The target is a penicillin-binding C-terminal domain-containing protein from Myxococcota, possibly just one domain of it. The site is a stretch of strands and neighboring loops, where a tryptophan and several aliphatic side chains sit among charges of both signs.

Target sequence: MPGSIDSNGDIEIICQTAAELAPNKIAKIVFRAWEDAAPPFEIKVWSPSGNVIVERVIRELPTGQPQSPPPIAFSVQRGNYEILVHQIKGSAEGKATLTVT

The binder is an antibody Fv that starts as: VH: EVQLQESGPSLVKPSQTLSLTCSVTGDSITKYELSWIRKFPGNKLEYMGYISFSGGTNYHPSLKSRISITRDTSKNQYYLQLNSVTTEDTATYYCASRNGEVWGAGTTVTVSS VL: DIVLTQSPATLSVTPGDSVSLSCRASQSIRESLHWYQQKSHESPRLLIKYADILESGIPSRFSGSGSGTDFTLSINSVETEDFGMYFCQQSSGDPRTFGGGTKLEIK

In silico complex, binder last:
């Protein structure tokens, strides 16, 4: 399998490009905040070596849908990437491991 | 409510290893990025490193050769080990949660012969 | 390393004054700048995350602004409990770094 994502928690984390992931490809991440979880949200991605390679604040969501804004994109190598989405003014969060083989 | 508390020696001799424990209550440490930060005499703060919620670590480059941050999820504790200390390592050491922005009370460590 | 330069080093004010504290980064850190307060014999307390997001429980007289390299912490009508040290901290790059601090003291 080229890539896979294992997401859990209150916020669903989706990799739009998972099926095509390989070293040097681009991961595109969105999240879906269910129920009344409101922005702002923090999104962080850790590389396999433990470095934070993405840190973004999502200050608003598209009207009428509990989806993140345009995808968060980053280049990948082989290994496991950790992804956190956290509601800054509340308790909702999602965690995911993105595996690139 | 997450609470953090440092424990360990207040005095360490030069060339020895400084070992500190951060005990976490109120929630599982696996939910947090957890860090060690120190404050030198003169009010300078240094971010020493962190351990991610899955156990990956990141260290300040100047400390990389002698620092280790580890955890024991069954005890809900995480640890700082700093090898080969000198008097320049005299500081107040804090454990802190990145997401909850919660800090321990701090523990002052003096490195002296 | 990303250097954060805080100015002034010391700011002497009378309670009721409004003040601004500066933090300048050596390269763009976008909005990944956080503000802490530390009073004597206490642990640091997070005031503001991501330049302008006020932490829960922090009085509304505190506010933050800025992006890129220039950031400001503002205190509207300083109260006696506000005196102490203020630090900025960046999380955009590794190692994460703190500024040198601004001491807010009574005139």
């Amino acid at each position: 399998m080229p890539g896979s994502i294992d997401s859990n928690g209150d916020i669903e984390i989706i990799c739009q490009t998972a099926a095509e992931l390989a070293p040097n490809k681009i991961a595109k991440i969105v999240f879906r905040a269910w129920e009344d979880a409101a922005p702002p949200f923090e999104i962080k991605v850790w590389s396999p070596s433990g470095n934070v390679i993405v840190e973004r604040v999502i200050r608003e969501l598209p009207t009428g849908q509990p989806q993140s804004p345009p995808p968060i994109a980053f280049s990948v190598q082989r290994g496991n990437y950790e992804i956190l989405v956290h509601q800054i003014k509340g308790s909702a969060e999602g965690k995911a491991t993105l595996t690139v083989t | 409510e997450v609470q953090l508390q440092e424990s360990g020696p207040s005095l360490v001799k030069p060339s020895q290893t400084l070992s500190l424990t951060c005990s976490v209550t109120g929630d599982s440490i696996t939910k947090y990025e957890l860090s060690w930060i120190r404050k030198f005499p003169g009010n300078k703060l240094e971010y020493m490193g962190y351990i991610s919620f899955s156990g990956g670590t990141n260290y300040h480059p100047s400390l990389k050769s002698r620092i280790s941050i580890t955890r024991d999820t069954s005890k809900n504790q995480y640890y700082l080990q700093l090898n080969s200390v000198t008097t320049e390592d005299t500081a107040t050491y804090y454990c802190a949660s990145r997401n909850g922005e919660v800090w321990g009370a701090g523990t002052t460590v003096t490195v002296s012969s | 390393d990303i250097v954060l330069t805080q100015s002034p080093a010391t700011l002497s004010v009378t309670p009721g004054d409004s003040v601004s504290l500066s933090c300048r980064a050596s390269q763009s850190i976008r909005e990944s700048l956080h503000w802490y307060q530390q009073k004597s014999h206490e642990s640091p307390r997070l005031l503001i995350k991501y330049a302008d997001i006020l932490e829960s429980g922090i009085p509304s007289r505190f506010s933050g602004s800025g992006s890129g390299t220039d950031f400001t912490l503002s205190i509207n009508s300083v109260e006696t409990e506000d005196f102490g040290m203020y630090f900025c901290q960046q999380s955009s790059g590794d190692p994460r770094t703190f500024g040198g601090g601004t001491k807010l003291e009574i005139k």

Numbering runs sequentially along each chain, without an antibody scheme. Every structure here comes from a model, and every effect on binding is predicted from those structures rather than measured.

At the outset, the heavy chain gathers around target W46 and E82, while the light chain covers target E42, E55, V57 and R59. Each round mutates the working design, meaning the best one so far.

## Round 1: Serine to threonine

Heavy-chain S52, in CDR-H2, rests against target W46 and hydrogen-bonds to target E82. What does S52T do?

Result: Predicted affinity rises, and S52T joins the working design. Threonine keeps both contacts, heavy-chain F53 now reaches target L84, and nearby hydrogen bonds rearrange. The added methyl group may steady the loop while preserving the hydroxyl.

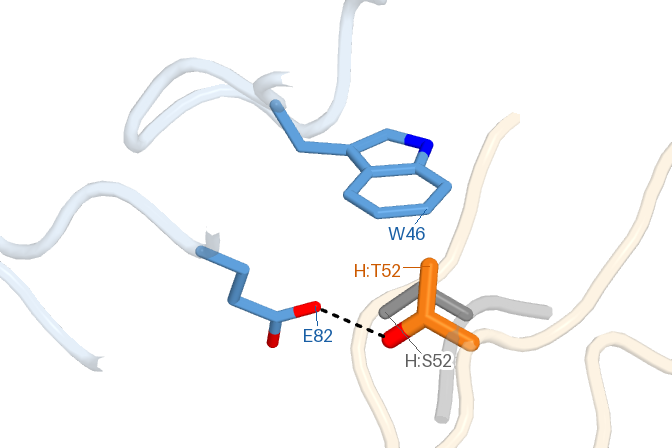
Heavy-chain S52T, with the old side chain gray, the new one orange, and target W46 and E82 blue. Here and below, any dashes link polar atoms that lie close in one sampled model; the text goes by what most predictions agree on, which may be fewer bonds.

## Round 2: Ring to flexible chain

Heavy-chain F53 lies against target W46, E82, L84 and K95. How does F53M compare?

Result: It ranks worse and is set aside. Methionine still meets target W46 and K95 but loses E82 and L84, suggesting that it covers this surface less fully than the ring.

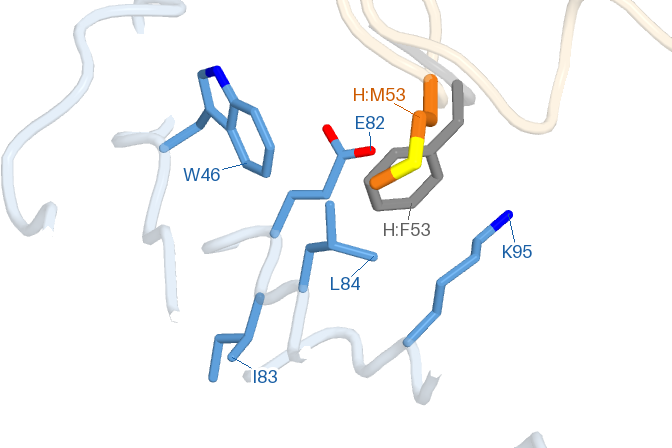
Heavy-chain F53M near target W46, E82, L84 and K95.

## Round 3: Polar swaps on both chains

Heavy-chain T30 grazes target K95, and heavy-chain T52 contacts target W46 and E82. Light-chain Y50, in CDR-L2, touches target V57 and I88 and hydrogen-bonds to E42, E55 and, through its backbone, R59. What follows from heavy-chain T30S/T52N with light-chain Y50E?

Result: The variant ranks far worse, and the model cannot place it reliably. A glutamate facing target E42 and E55 could be repelled, though the mutations are not tested separately.

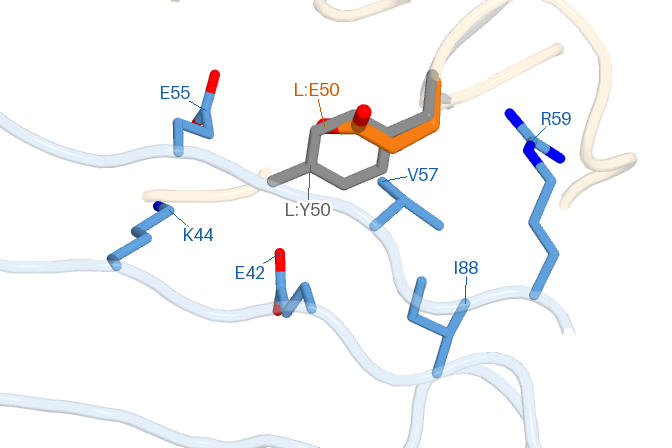
Light-chain Y50E overlaid on the earlier pose, near target E42, E55 and V57.

## Round 4: A lysine in CDR-L1

Light-chain S32 hydrogen-bonds to target E55. How does S32K fare opposite that acid?

Result: It is predicted to be strongly deleterious, with no dependable binding geometry. The charges look complementary, but lysine may be too long for the space serine occupies.

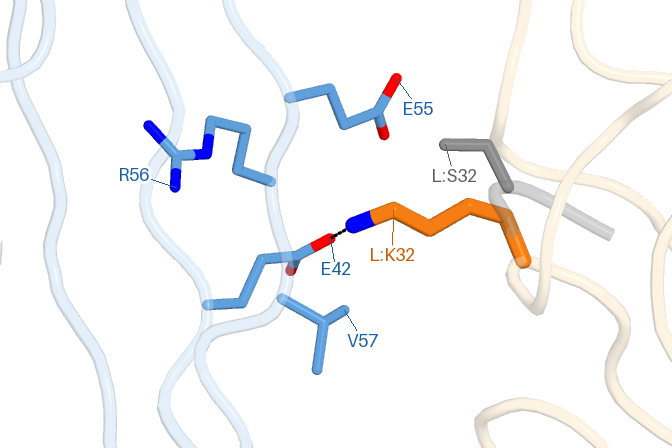
Light-chain S32K near target E42, E55, R56 and V57.

## Round 5: Methionine and leucines

Heavy-chain F53 touches target W46, E82, L84 and K95, and heavy-chain S54 hydrogen-bonds to target E82. Light-chain R96, in CDR-L3, sits near the similarly charged target K44. What happens with heavy-chain F53M/S54L and light-chain R96L?

Result: Predicted affinity is higher, and all three enter the working design. The pose shifts. Heavy-chain M53 meets target W46, heavy-chain L54 covers target W46, G50 and E82, and light-chain L96 makes no lasting contact. Heavy-chain E33 gains packing and a hydrogen bond with target W46, while heavy-chain T52 moves its hydrogen bond from target E82 to the G50 backbone.

Since F53M alone ranks worse, the gain plausibly comes from leucine packing around the tryptophan, relief of repulsion near target K44, or both.

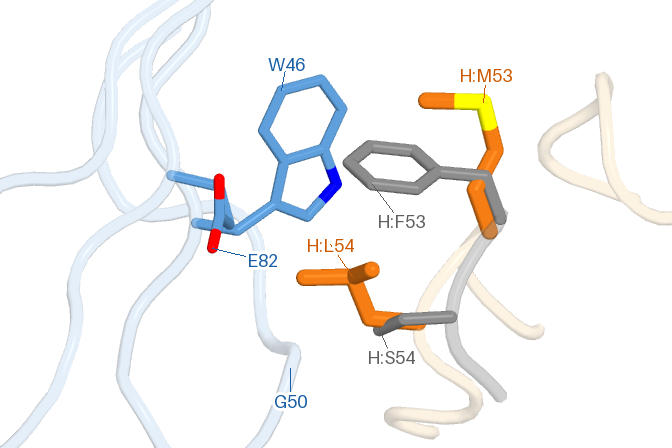
Heavy-chain F53M/S54L near target W46, G50 and E82, with the old binder overlaid on the new pose.

## Round 6: Tryptophans and an amide

Heavy-chain R98, in CDR-H3, forms a salt bridge with target E55, touches V52 and lies near K44. Light-chain E31 rests on target V57. Light-chain Y50 now lies against target E42, R56 and V57, with hydrogen bonds to E42 and R59. What do heavy-chain R98W and light-chain E31Q/Y50W do?

Result: Predicted affinity falls sharply, and no trustworthy pose emerges. Losing the salt bridge and crowding in large rings are both possible causes.

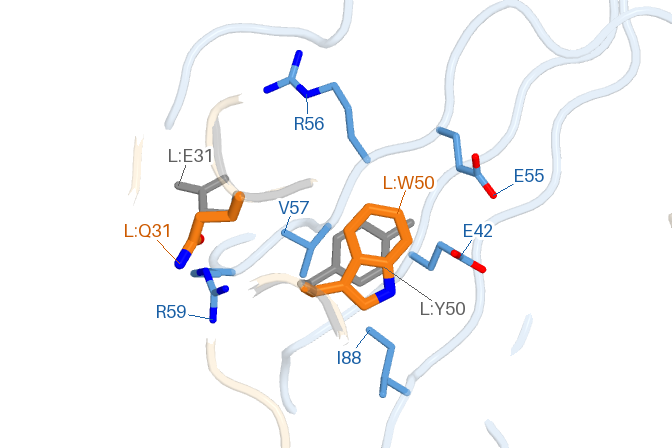
Light-chain E31Q/Y50W overlaid on the earlier pose, near target E42, R56, V57 and R59.

## Round 7: Related side chains

Heavy-chain T52 contacts target W46 and G50, heavy-chain R98 pairs with target E55, and light-chain E31 touches target V57. Where do heavy-chain T52N/R98H and light-chain E31D leave the design?

Result: It ranks far worse. Heavy-chain N52 hydrogen-bonds to target S49, G50 and N51, and light-chain D31 forms a salt bridge with target R59. However, heavy-chain H98 has no stable partner, and heavy-chain E33 and L54 stop packing against target W46. The new polar contacts apparently cannot repay those losses.

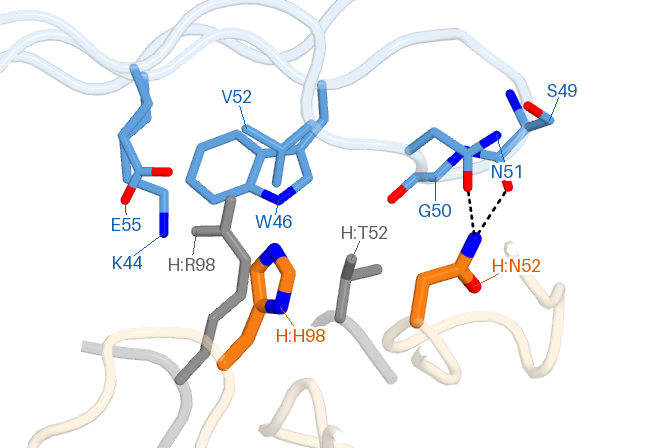
Heavy-chain T52N/R98H near target W46, G50, N51 and E55.

## Round 8: Branched side chains

Heavy-chain E33, in CDR-H1, forms a salt bridge with target K44 and contacts W46. Heavy-chain R98 pairs with target E55, and light-chain I53 touches target P40 and I88. How do heavy-chain E33I/R98V and light-chain I53L perform?

Result: Predicted affinity is much lower. In a shifted pose, heavy-chain I33 still meets target W46 and light-chain L53 keeps its neighbors, but heavy-chain V98 only brushes target K44. Both salt bridges vanish and heavy-chain M53 and L54 leave the tryptophan, which together probably explains the drop.

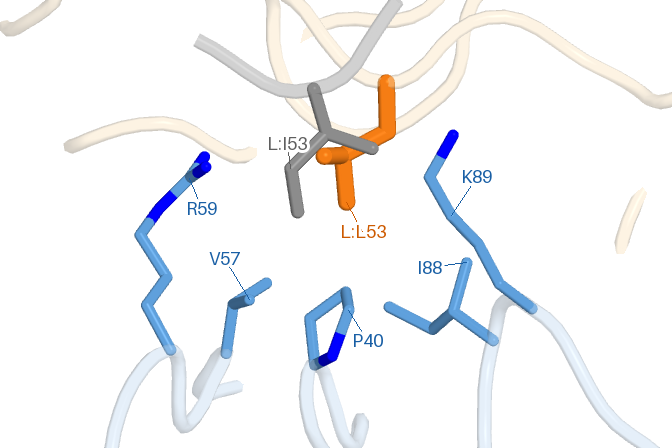
Light-chain I53L near target P40 and I88.

## Round 9: Acid to aromatic

Light-chain E31 leans on the hydrophobic target V57. What is the effect of E31Y?

Result: The mutation is expected to hurt badly, and the binder's placement becomes uncertain. The ring may not fit, or the acid may matter near target R59, its salt-bridge partner in the starting design.

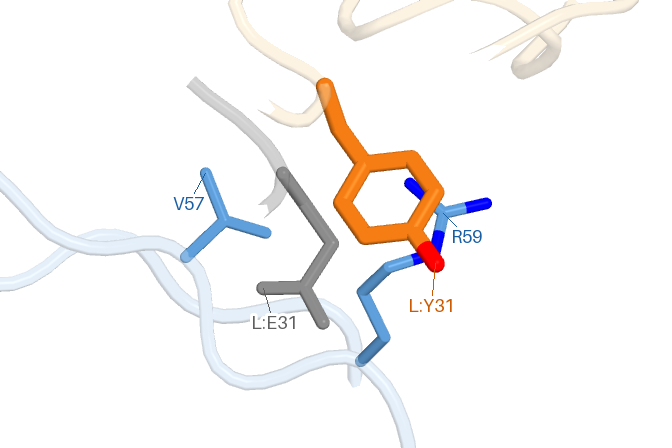
Light-chain E31Y near target V57 and R59.

## Round 10: Small, neutral residues

Heavy-chain R98 and light-chain D52 form salt bridges with target E55 and R59, respectively, while light-chain D94 skims target V52. What comes of heavy-chain R98S with light-chain D52S/D94G?

Result: The combination ranks far worse and yields no convincing complex. Removing the charged partners of target E55 and R59 is a likely reason, though their shares are unknown.

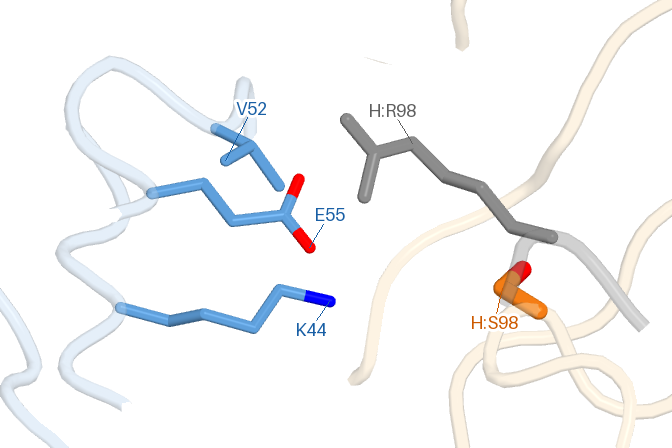
Heavy-chain R98S near target K44, V52 and E55.

## Round 11: Leucine, glutamine and alanine

Heavy-chain G56 lightly contacts target S49, G50 and N51. Heavy-chain R98 pairs with target E55, and light-chain E31 meets target V57. What about heavy-chain G56L/R98Q with light-chain E31A?

Result: Predicted affinity falls steeply. Without a reliable pose, contacts cannot explain why, but both the lost charges and the bulk added at a glycine could contribute.

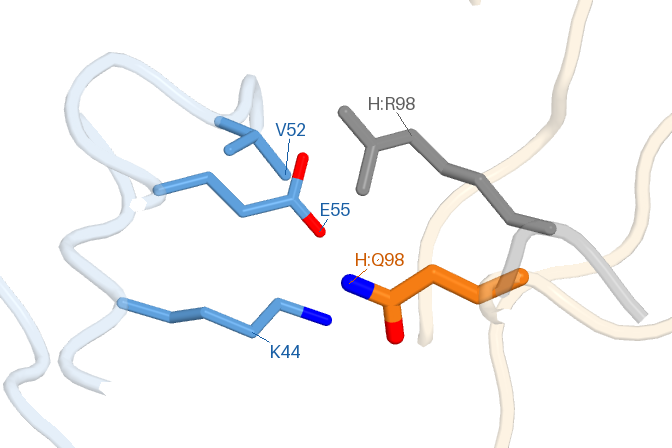
Heavy-chain R98Q overlaid on the earlier pose, near target K44, V52 and E55.

## Round 12: Neighboring arginines

Light-chain R30 lies against target R56, although both are positive. How does R30Y change things?

Result: It ranks worse. Tyrosine makes only glancing contact with target R56, while heavy-chain T57 gains a backbone hydrogen bond to target N51. Arginines can stack despite their charge, so the original packing may outweigh the repulsion.

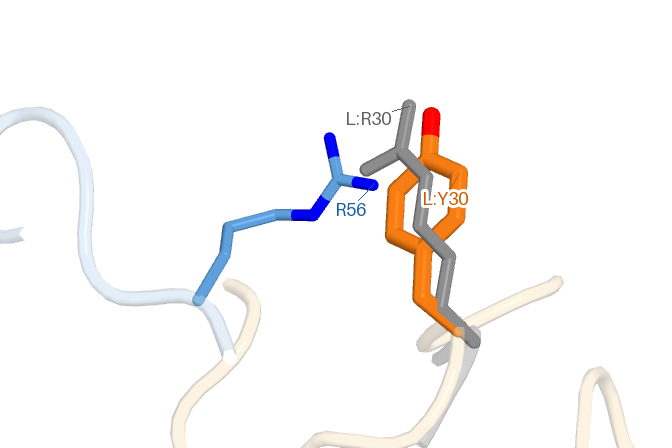
Light-chain R30Y beside target R56.

## Round 13: Around the acidic patch

Heavy-chain R98 pairs with target E55, which light-chain S91 just reaches, and light-chain Y50 hydrogen-bonds to target E42. What happens with heavy-chain R98Y and light-chain Y50L/S91T?

Result: The set is predicted to be highly deleterious, and its binding mode is unresolved. Target E42 and E55 would both lose their established partners, a plausible cause.

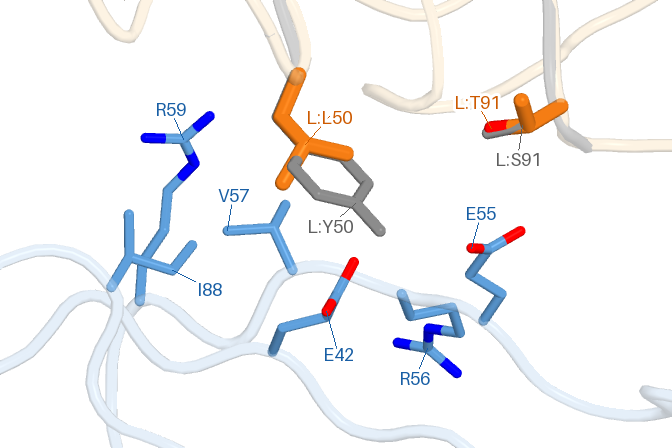
Light-chain Y50L/S91T overlaid on the earlier pose, near target E42, E55 and V57.

## Round 14: CDR-H2 and CDR-L2 together

Heavy-chain G56 grazes target S49, G50 and N51. Light-chain Y50 covers target E42, R56 and V57, and light-chain I53 meets target P40 and I88. How do heavy-chain G56A and light-chain Y50E/I53L fare?

Result: Predicted affinity is far lower. The alanine settles against target G50 and N51, but the leucine makes only faint contact. The glutamate keeps target V57 and the backbone bond to R59 while losing E42 and R56. As in round 3, repulsion between acids may contribute.

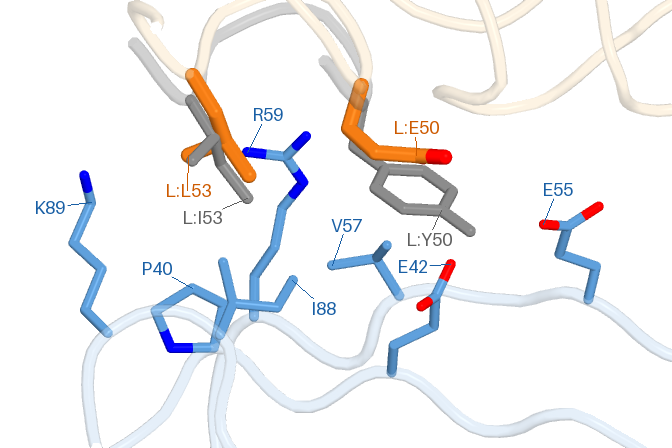
Light-chain Y50E/I53L near target P40, E42, V57, R59 and I88.

## Round 15: Light-chain aspartates

Light-chain D52 forms a salt bridge with target R59, light-chain I53 touches target P40 and I88, and light-chain D94 brushes target V52. What does D52Y/I53L/D94T do?

Result: The variant ranks worse. The tyrosine packs against target R59 and hydrogen-bonds to it, the leucine keeps the old contacts, and the threonine finds no steady partner. Light-chain Y50 also loses its backbone bond to target R59. That arginine may be better served by a negative charge.

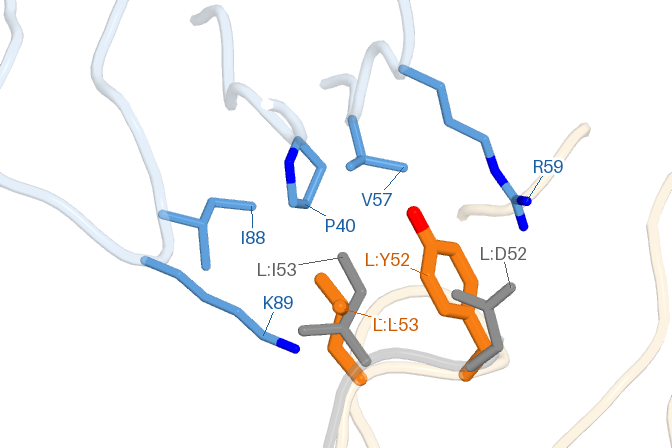
Light-chain D52Y/I53L near target P40, R59 and I88.

## Round 16: A smaller hydroxyl residue

Light-chain Y50 spreads across target E42, R56 and V57 and hydrogen-bonds to E42 and R59. How does Y50S compare?

Result: Predicted affinity falls. Serine retains only the backbone bond to target R59, and light-chain E31 slips off target V57. The tyrosine's reach and packing surface both appear useful.

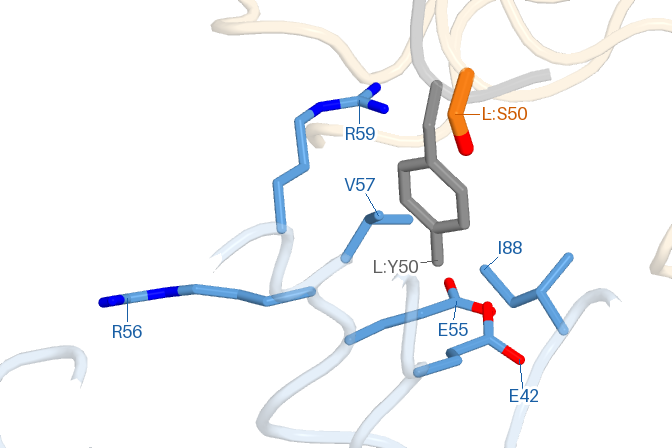
Light-chain Y50S near target E42, R56, V57 and R59.

## Round 17: Across the light-chain loops

Light-chain E31 and Y50 share target V57, with the tyrosine also engaging target E42, R56 and R59. Light-chain D94 skims target V52. What follows from E31N/Y50G/D94E?

Result: These mutations are expected to hurt greatly, and the model settles on no clear pose. Altering both partners of target V57 may undermine this side of the interface.

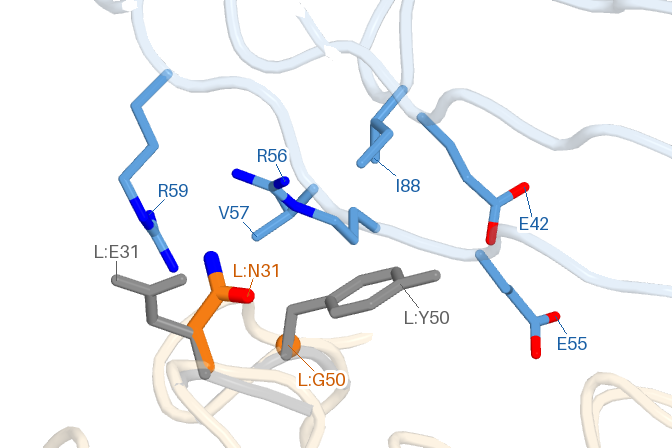
Light-chain E31N/Y50G overlaid on the earlier pose, near target E42, V57 and R59.

## Round 18: Acid to base

Light-chain E31 sits against target V57. What does the charge reversal E31R bring?

Result: It ranks far worse, with no credible placement. Repulsion from target R59 is possible, but neutral tyrosine also ranks far worse here, so added bulk or loss of the glutamate may be the shared cause.

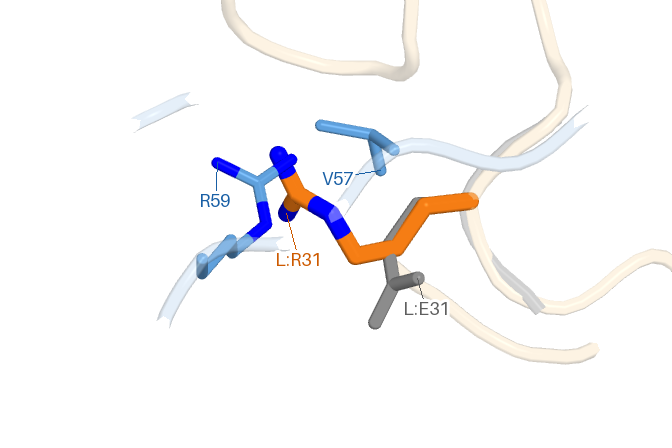
Light-chain E31R overlaid on the earlier pose, near target V57 and R59.

## What the predictions favor

The best design is the working design from round 5, carrying heavy-chain S52T/F53M/S54L and light-chain R96L. It ranks far better than the start, and its interface is modelled with confidence.

Final sequence: VH: EVQLQESGPSLVKPSQTLSLTCSVTGDSITKYELSWIRKFPGNKLEYMGYITMLGGTNYHPSLKSRISITRDTSKNQYYLQLNSVTTEDTATYYCASRNGEVWGAGTTVTVSS VL: DIVLTQSPATLSVTPGDSVSLSCRASQSIRESLHWYQQKSHESPRLLIKYADILESGIPSRFSGSGSGTDFTLSINSVETEDFGMYFCQQSSGDPLTFGGGTKLEIK

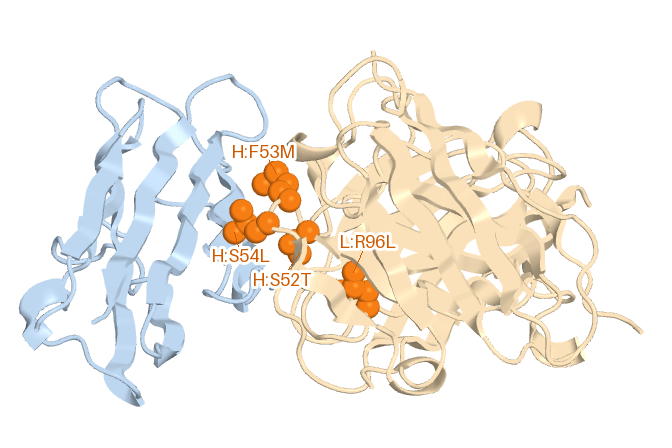
The final complex, with the target pale blue, the binder pale orange, and heavy-chain S52T/F53M/S54L and light-chain R96L as orange spheres.

The predictions favor close packing around target W46, supplied by heavy-chain E33, T52, M53 and L54. Threonine at heavy-chain 52 is the only mutation predicted to help by itself. The hydrophobic pair beside it is favored as a package with light-chain R96L, which removes a positive charge near target K44.

They also favor matched charges: heavy-chain E33 with target K44, heavy-chain R98 with target E55, and light-chain D52 with target R59. Every variant replacing heavy-chain R98 ranks far worse, although each carries other mutations too. Single mutations give more direct support for keeping light-chain R30, E31, the small S32 and the aromatic Y50 along the target strand from E55 to V57.

The changes to avoid, by these predictions, are large or positive replacements at light-chain 31, lysine at light-chain 32, loss of the light-chain Y50 ring, and trading salt bridges or tryptophan packing for extra hydrogen bonds.